Target, a GRAM domain-containing protein from Nitrososphaerota (possibly a single domain of it): MIEQGKDENIIIQEDCGEDKFGSGYLTLTNQRIIFQKGEARMLTLSKKITEIYLEVSLNKIKTVKTEGLLAKKVVIEVSEESGSKLYKFGVFSPGKWKDVIKDAVKTSSSK

Starting nanobody, numbered sequentially along the chain: DVQLVESGGGLVQPGGSLRLSCAASESIFSDYAMAWYRQGPGEQRELVAVIASSGYTNYADSVKGRFTISRDNAKNMVYLLMSNLRPEDTAVYYCNRLGNGPWGQGTQVTVSS

This is the structural model for those sequences.
Amino acid sequence: MIEQGKDENIIIQEDCGEDKFGSGYLTLTNQRIIFQKGEARMLTLSKKITEIYLEVSLNKIKTVKTEGLLAKKVVIEVSEESGSKLYKFGVFSPGKWKDVIKDAVKTSSSK
Amino acid sequence: DVQLVESGGGLVQPGGSLRLSCAASESIFSDYAMAWYRQGPGEQRELVAVIASSGYTNYADSVKGRFTISRDNAKNMVYLLMSNLRPEDTAVYYCNRLGNGPWGQGTQVTVSS
């Protein structure tokens, strides 16, 4: 569970795997995308500690696509100081994730 | 700018149904994800349902199976069909582009016996 900012709303969440980080909890909001370490969240409701593998503001997402045979992963390209980096998530419905991320990015960049 | 006007709220008994409407001022509505939010007394505004530009939908767990979001791009309308309403659904309902831009007045839904 993440701490939400002002006017931040969760759009979609899923337990999934990422190629480099392994298992975790992927969250898209109207402001950012976050991938959290899964093992820390499960033991105590009042003491859940958010350990973040990845936190990316939507304005840093360059591209979103599906990848793999039968399009099994959603892939985001993130603009970082040293150049672009790819993150690949094995989600249940990659097309749904791709479409919702694209819409969130578009909306976040319009005034 | 897109302007959004919510309507269709009212007083309804538990188990009842309502259809909320969101009118948009411009046809570019079809190019964006749209969402319904709600805010109960003393609560933060929460996402209820989202419909992506592609037509994919997603719902808060609390409303899955009871609420249906839809859109009519020809009429610049987004709808929320609410069924099997419960007292905890009582709130002001708003439509918005994923929480970005100005919020409208909303439409009050009150579920009470």

All structures and binding outcomes here were predicted by computation, not measured.

## Mutant 1: Leu98Pro

Leu98, in the binder's CDR3, lay against target Ile11, Asp103 and Ala104 and made a backbone hydrogen bond to Asn30. When Leu98Pro was modeled, the complex was destabilized, and the starting sequence remained the working design. No reliable binding pose emerged, possibly because proline restricts the loop and lacks a backbone NH.

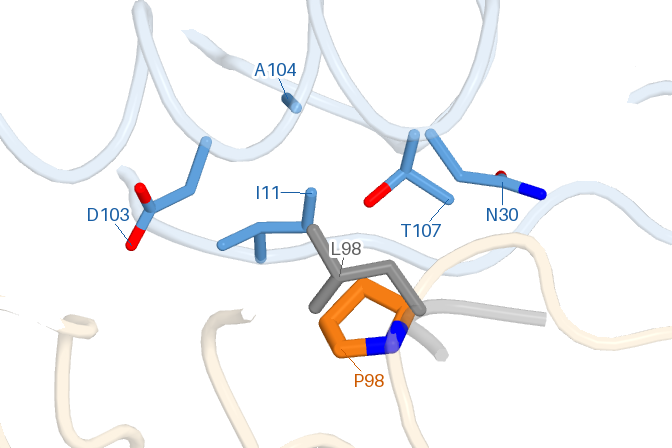
Leu98Pro, with the old side chain gray, the new one orange, and target Ile11, Asn30, Asp103, Ala104 and Thr107 blue. In every panel, a dashed line is a polar contact in that particular model; the description keeps to bonds found in a majority of the models.

## Mutant 2: Ala33Ile

Ala33 in CDR1 touched only target Asp103. With Ala33Ile, predicted binding improved, and the mutation entered the working design. Isoleucine reached target Ile11, Asp103 and Ala104 and made a backbone hydrogen bond to Thr107, while several contacts elsewhere rearranged. The larger hydrophobic side chain probably filled space between the target's strand and helix.

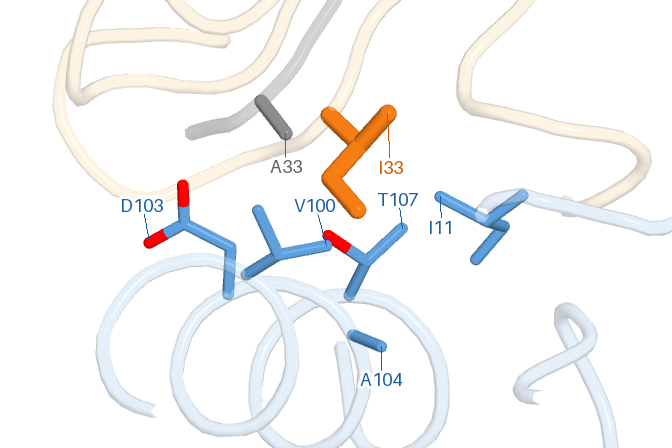
Ala33Ile beside target Ile11, Val100, Asp103, Ala104 and Thr107.

## Mutant 3: Leu98His

Binder Leu98 now rested on target Ile11 and Asn30, keeping its backbone hydrogen bond to the latter. Predicted binding by the Leu98His variant trailed far behind that of the working design. The nanobody could not be placed with confidence, suggesting that a polar ring suited the surface around target Ile11 poorly.

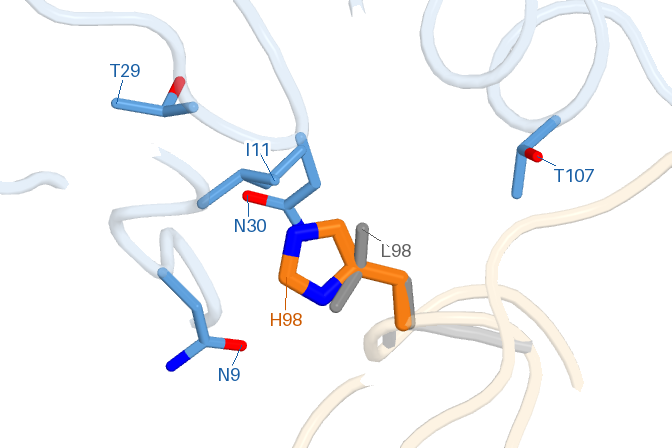
Leu98His overlaid on the earlier pose, near target Asn9, Ile11 and Asn30.

## Mutant 4: Tyr32Gly

Tyr32 in CDR1 covered target Lys106, Thr107 and Ser110, where the helix gives way to a loop. When Tyr32Gly was modeled, the complex was strongly destabilized, so tyrosine stayed. The pose became uncertain. Glycine probably both removed the ring's packing surface and loosened CDR1.

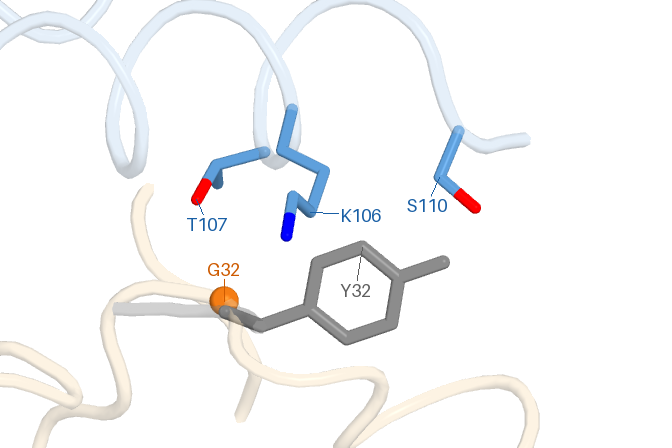
Tyr32Gly with target Lys106, Thr107 and Ser110.

## Mutant 5: Leu98Phe

An aromatic ring replaced the binder leucine that met target Ile11 and Asn30. With Leu98Phe, predicted binding weakened sharply, and the mutation was dropped. No dependable pose was found. Hydrophobicity alone seemed insufficient here, and a rigid ring may have been too bulky.

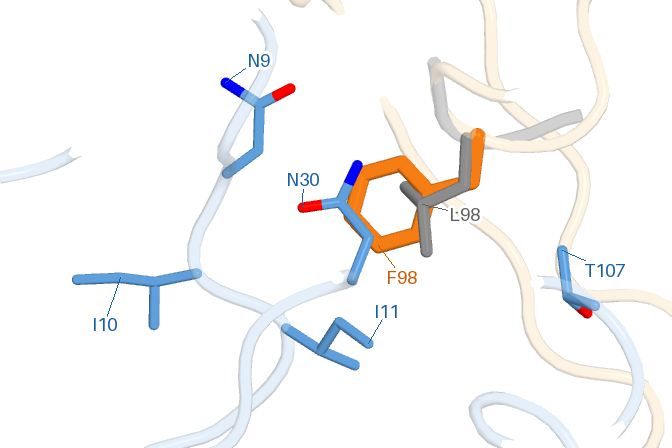
Leu98Phe near target Asn9, Ile10, Ile11 and Asn30.

## Mutant 6: Tyr32Phe and Ala52Ser

Binder Tyr32 contacted target Lys106, Thr107 and Ser110, while Ala52 in CDR2 only grazed Val100 and Asp103. Predicted binding by the double mutant fell short of the working design's, and neither mutation was kept.

Phe32 retained target Thr107 and Ser110 but lost Lys106. Ser52 remained peripheral, and binder Leu98 gained contact with target Asn9. Losing the ring's polar group may have mattered, but the two mutations were not separated.

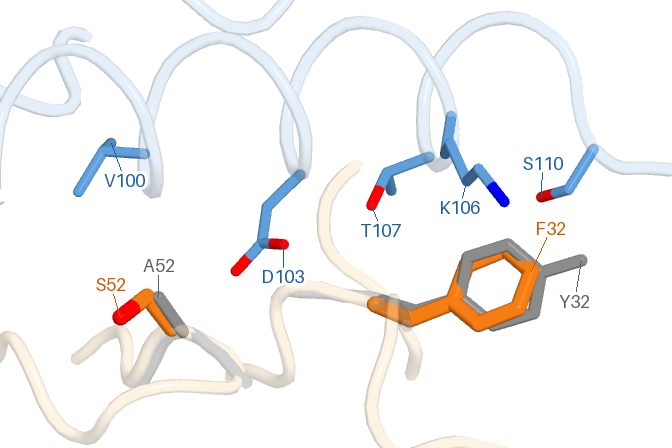
Tyr32Phe and Ala52Ser with target Val100, Asp103, Lys106, Thr107 and Ser110.

## Mutant 7: Ser54Asn

Ser54 in CDR2 sat against Asp99 on the target helix. Modeling Ser54Asn gave a less stable complex, so serine stayed. Asparagine touched the same residue, and the contacts did not explain the decline.

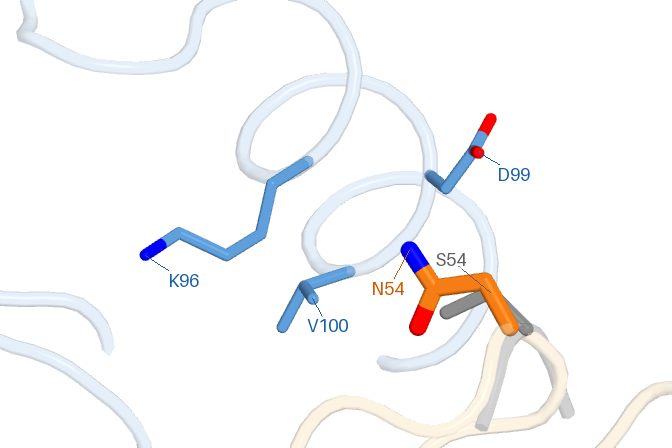
Ser54Asn beside target Lys96, Asp99 and Val100.

## Mutant 8: Leu98Met

An unbranched side chain replaced binder Leu98 at its contact with target Ile11 and Asn30. With Leu98Met, computed binding improved, and the mutation joined Ala33Ile in the working design. Methionine kept both contacts and the backbone hydrogen bond to Asn30. Its flexible hydrophobic chain may have fitted more closely than branched leucine or the cyclic side chains.

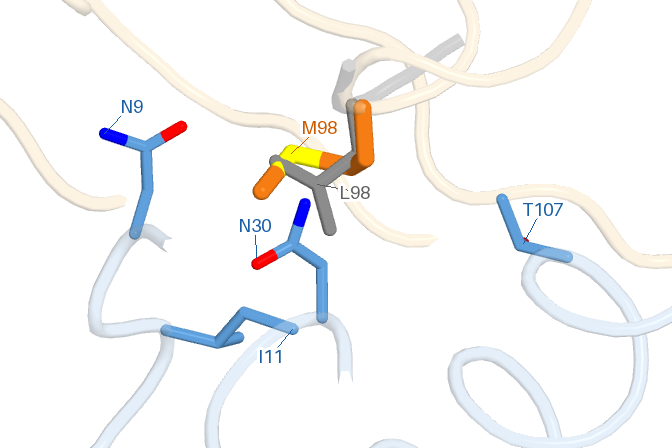
Leu98Met with target Asn9, Ile11, Asn30 and Thr107.

## Mutant 9: Tyr32His and Ser54Lys

Binder Tyr32 still lay on target Lys106, Thr107 and Ser110, whereas Ser54 now only brushed Asp99, Val100 and Asp103. Predicted binding by this variant surpassed that of the working design, and both mutations were carried forward.

His32 preserved the ring's contacts and added a hydrogen bond to target Ser110, while Lys54 settled against target Asp99. Binder Asn100 lost a hydrogen bond to the backbone of target Thr107. The histidine's new bond, the positive charge near an aspartate, or both could have supplied the gain.

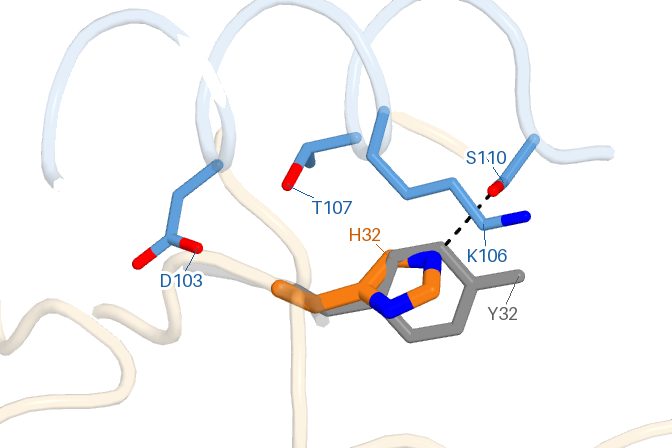
Tyr32His with target Asp103, Lys106, Thr107 and Ser110.

## Mutant 10: Asp31Tyr and Arg97Ile

Asp31 in CDR1 touched target Lys106, and Arg97 in CDR3 hydrogen-bonded to the backbone of target Lys111. When Asp31Tyr and Arg97Ile were modeled together, the complex was greatly destabilized, and both were discarded.

Tyr31 still met target Lys106, while Ile97 traded the hydrogen bond for contact with Thr107. Binder Met98 reached target Asn9 but lost its backbone bond to Asn30. Removing either charged side chain could have been costly.

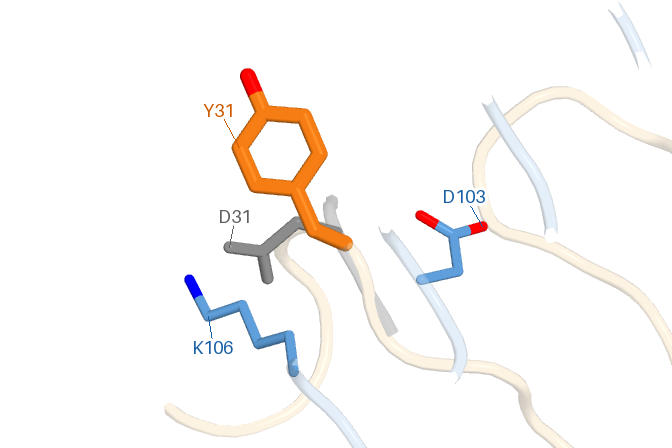
Asp31Tyr beside target Asp103 and Lys106.

## Mutant 11: Asp31Leu

A nonpolar residue of similar size replaced binder Asp31 next to target Lys106. With Asp31Leu, predicted binding weakened greatly, so aspartate stayed. Leucine made only glancing contact with target Asp103, Lys106 and Thr107. The likely cost was lost attraction between the carboxylate and the lysine.

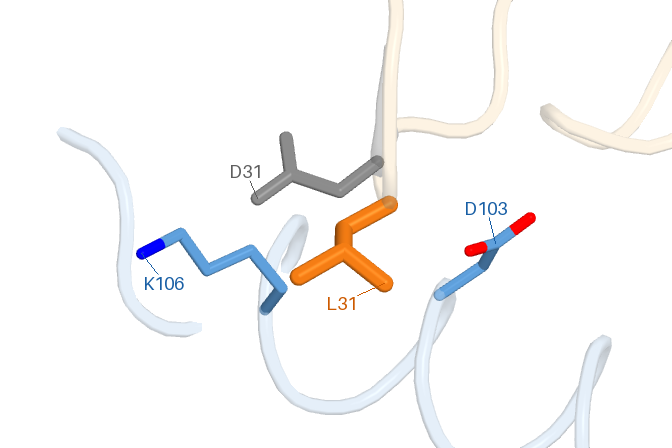
Asp31Leu beside target Asp103 and Lys106.

## Mutant 12: Ile33Ala

This reversion removed binder Ile33, which touched target Ile11, Asp103 and Ala104 and bonded through its backbone to Thr107. Computed binding by the Ile33Ala variant fell far below that of the working design. No trustworthy pose remained, suggesting that the later mutations could not substitute for isoleucine's packing.

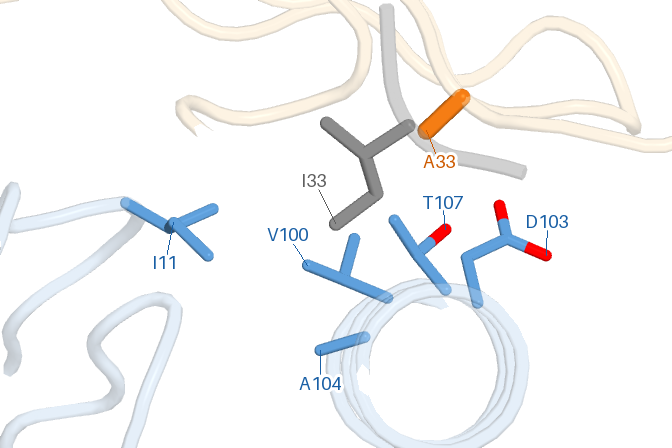
Ile33Ala with target Ile11, Val100, Asp103, Ala104 and Thr107.

## Mutant 13: Asp31Tyr

Binder Asp31, the neighbor of target Lys106, became tyrosine, this time with Arg97 intact. The modeled complex was strongly destabilized, and the working design was unchanged. Tyrosine still touched the lysine, so charge probably mattered more than contact alone. This mutation was sufficient for a large loss, leaving the separate effect of Arg97Ile unknown.

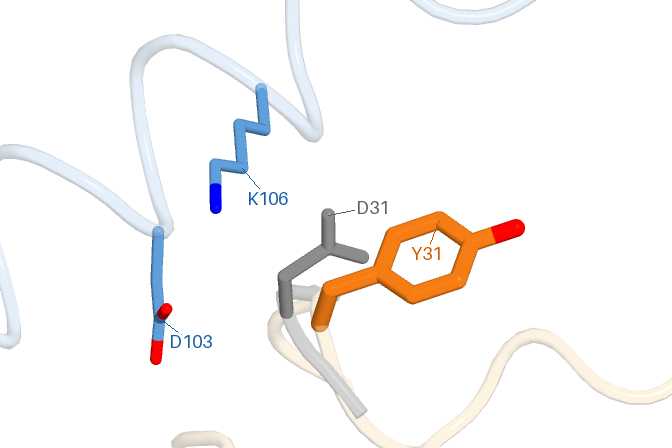
Asp31Tyr with target Asp103 and Lys106.

## Mutant 14: Ser53Asn

Ser53 in CDR2 hydrogen-bonded to target Asp103 through both backbone and side chain. With Ser53Asn, predicted binding weakened, and serine was retained. Asparagine kept only the backbone bond, although binder Asn100 regained its bond to the target Thr107 backbone. The short hydroxyl was probably better placed for the carboxylate than the longer amide.

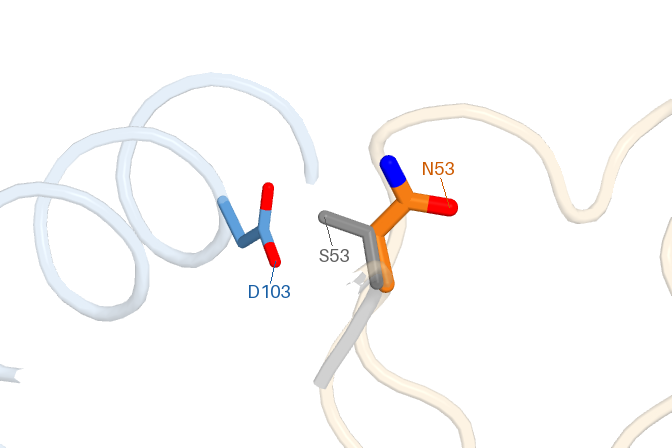
Ser53Asn beside target Asp103.

## Mutant 15: Ile33His and Ser53Pro

Binder Ile33 bridged target Ile11 and the helix at Asp103, Ala104 and Thr107, while Ser53 hydrogen-bonded to Asp103. Predicted binding by the double mutant lagged far behind the working design's, and neither mutation was adopted.

The binding pose was unresolved. Histidine put a polar ring in an aliphatic residue's place, and proline removed both the hydroxyl and the backbone NH. Either could have been responsible.

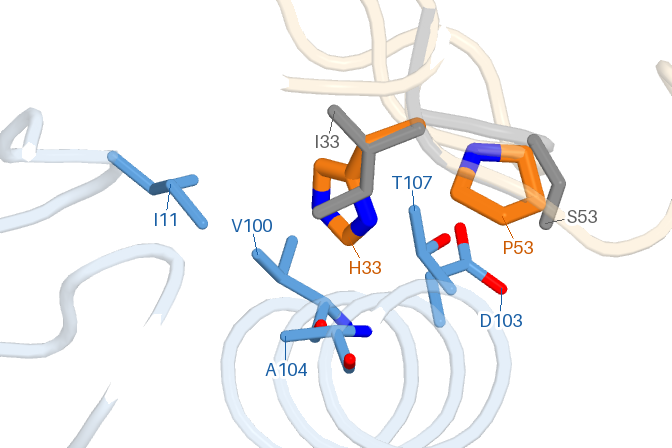
Ile33His and Ser53Pro overlaid on the earlier pose, near target Ile11, Asp103, Ala104 and Thr107.

## Mutant 16: Lys54Asn

Binder Lys54 rested against target Asp99. When Lys54Asn was modeled, the complex lost stability, so lysine stayed. Asparagine kept that contact, and binder Asn100 recovered its bond to the target Thr107 backbone. Lost charge attraction was a plausible cause, though it would not explain why asparagine had also trailed serine.

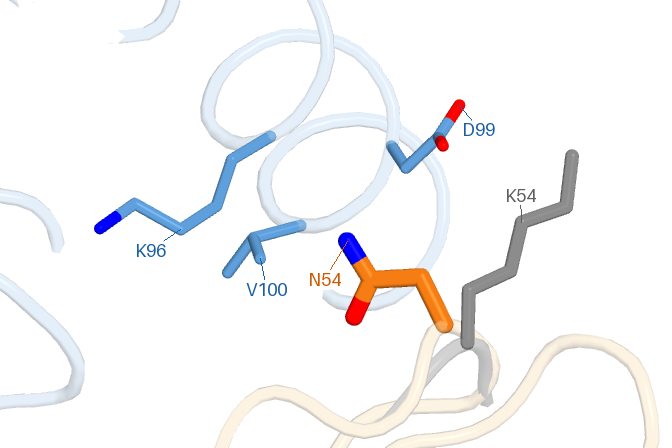
Lys54Asn with target Lys96, Asp99 and Val100.

## Mutant 17: Tyr56Arg

Tyr56 in CDR2 nestled among target Ile11, Ile12, Lys96 and Val100 and hydrogen-bonded to the Ile11 backbone. With Tyr56Arg, predicted binding weakened severely, and tyrosine was kept. No convincing pose emerged. Arginine probably could not reproduce the ring's packing and may have been repelled by target Lys96.

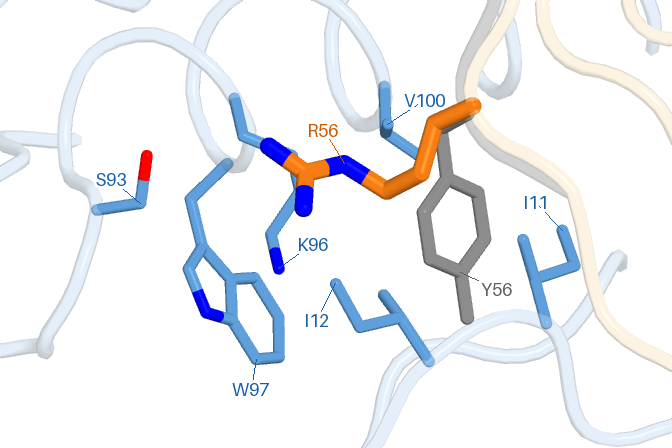
Tyr56Arg overlaid on the earlier pose, near target Ile11, Ile12, Lys96 and Val100.

## Final design

The best design was mutant 9, carrying Tyr32His, Ala33Ile, Ser54Lys and Leu98Met. Its predicted binding was far better than the starting nanobody's, and its interface was modeled with confidence.

Final sequence: DVQLVESGGGLVQPGGSLRLSCAASESIFSDHIMAWYRQGPGEQRELVAVIASKGYTNYADSVKGRFTISRDNAKNMVYLLMSNLRPEDTAVYYCNRMGNGPWGQGTQVTVSS

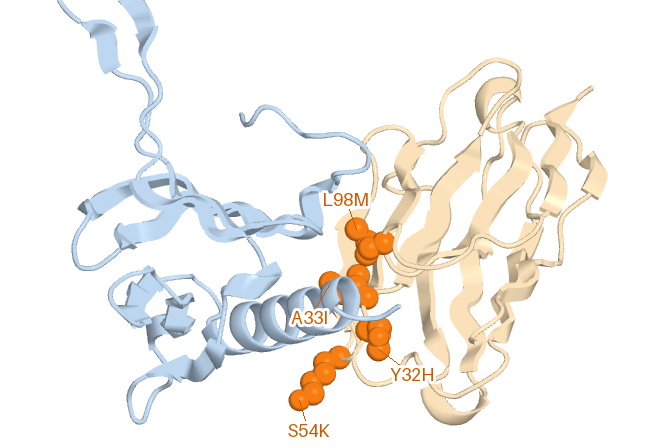
The final complex, with the target pale blue, the binder pale orange and the side chains that differ from the start as orange spheres.

## What the target wants from a binder

The predictions favored hydrophobic packing around target Ile11, supplied by isoleucine at binder position 33, flexible methionine at 98 and tyrosine at 56, which also bonded to the target backbone.

Along the target helix and just beyond it, they favored polar partners: binder Asp31 for target Lys106, Ser53 for Asp103, and a ring capable of hydrogen bonding at position 32, near Ser110. Binder Lys54 appeared to suit target Asp99, although its advantage over serine was never separated from Tyr32His.

The predictions argued against rings or proline at binder position 98, alanine at 33, glycine at 32, uncharged hydrophobic residues at 31, asparagine at 53 or 54, and arginine at 56.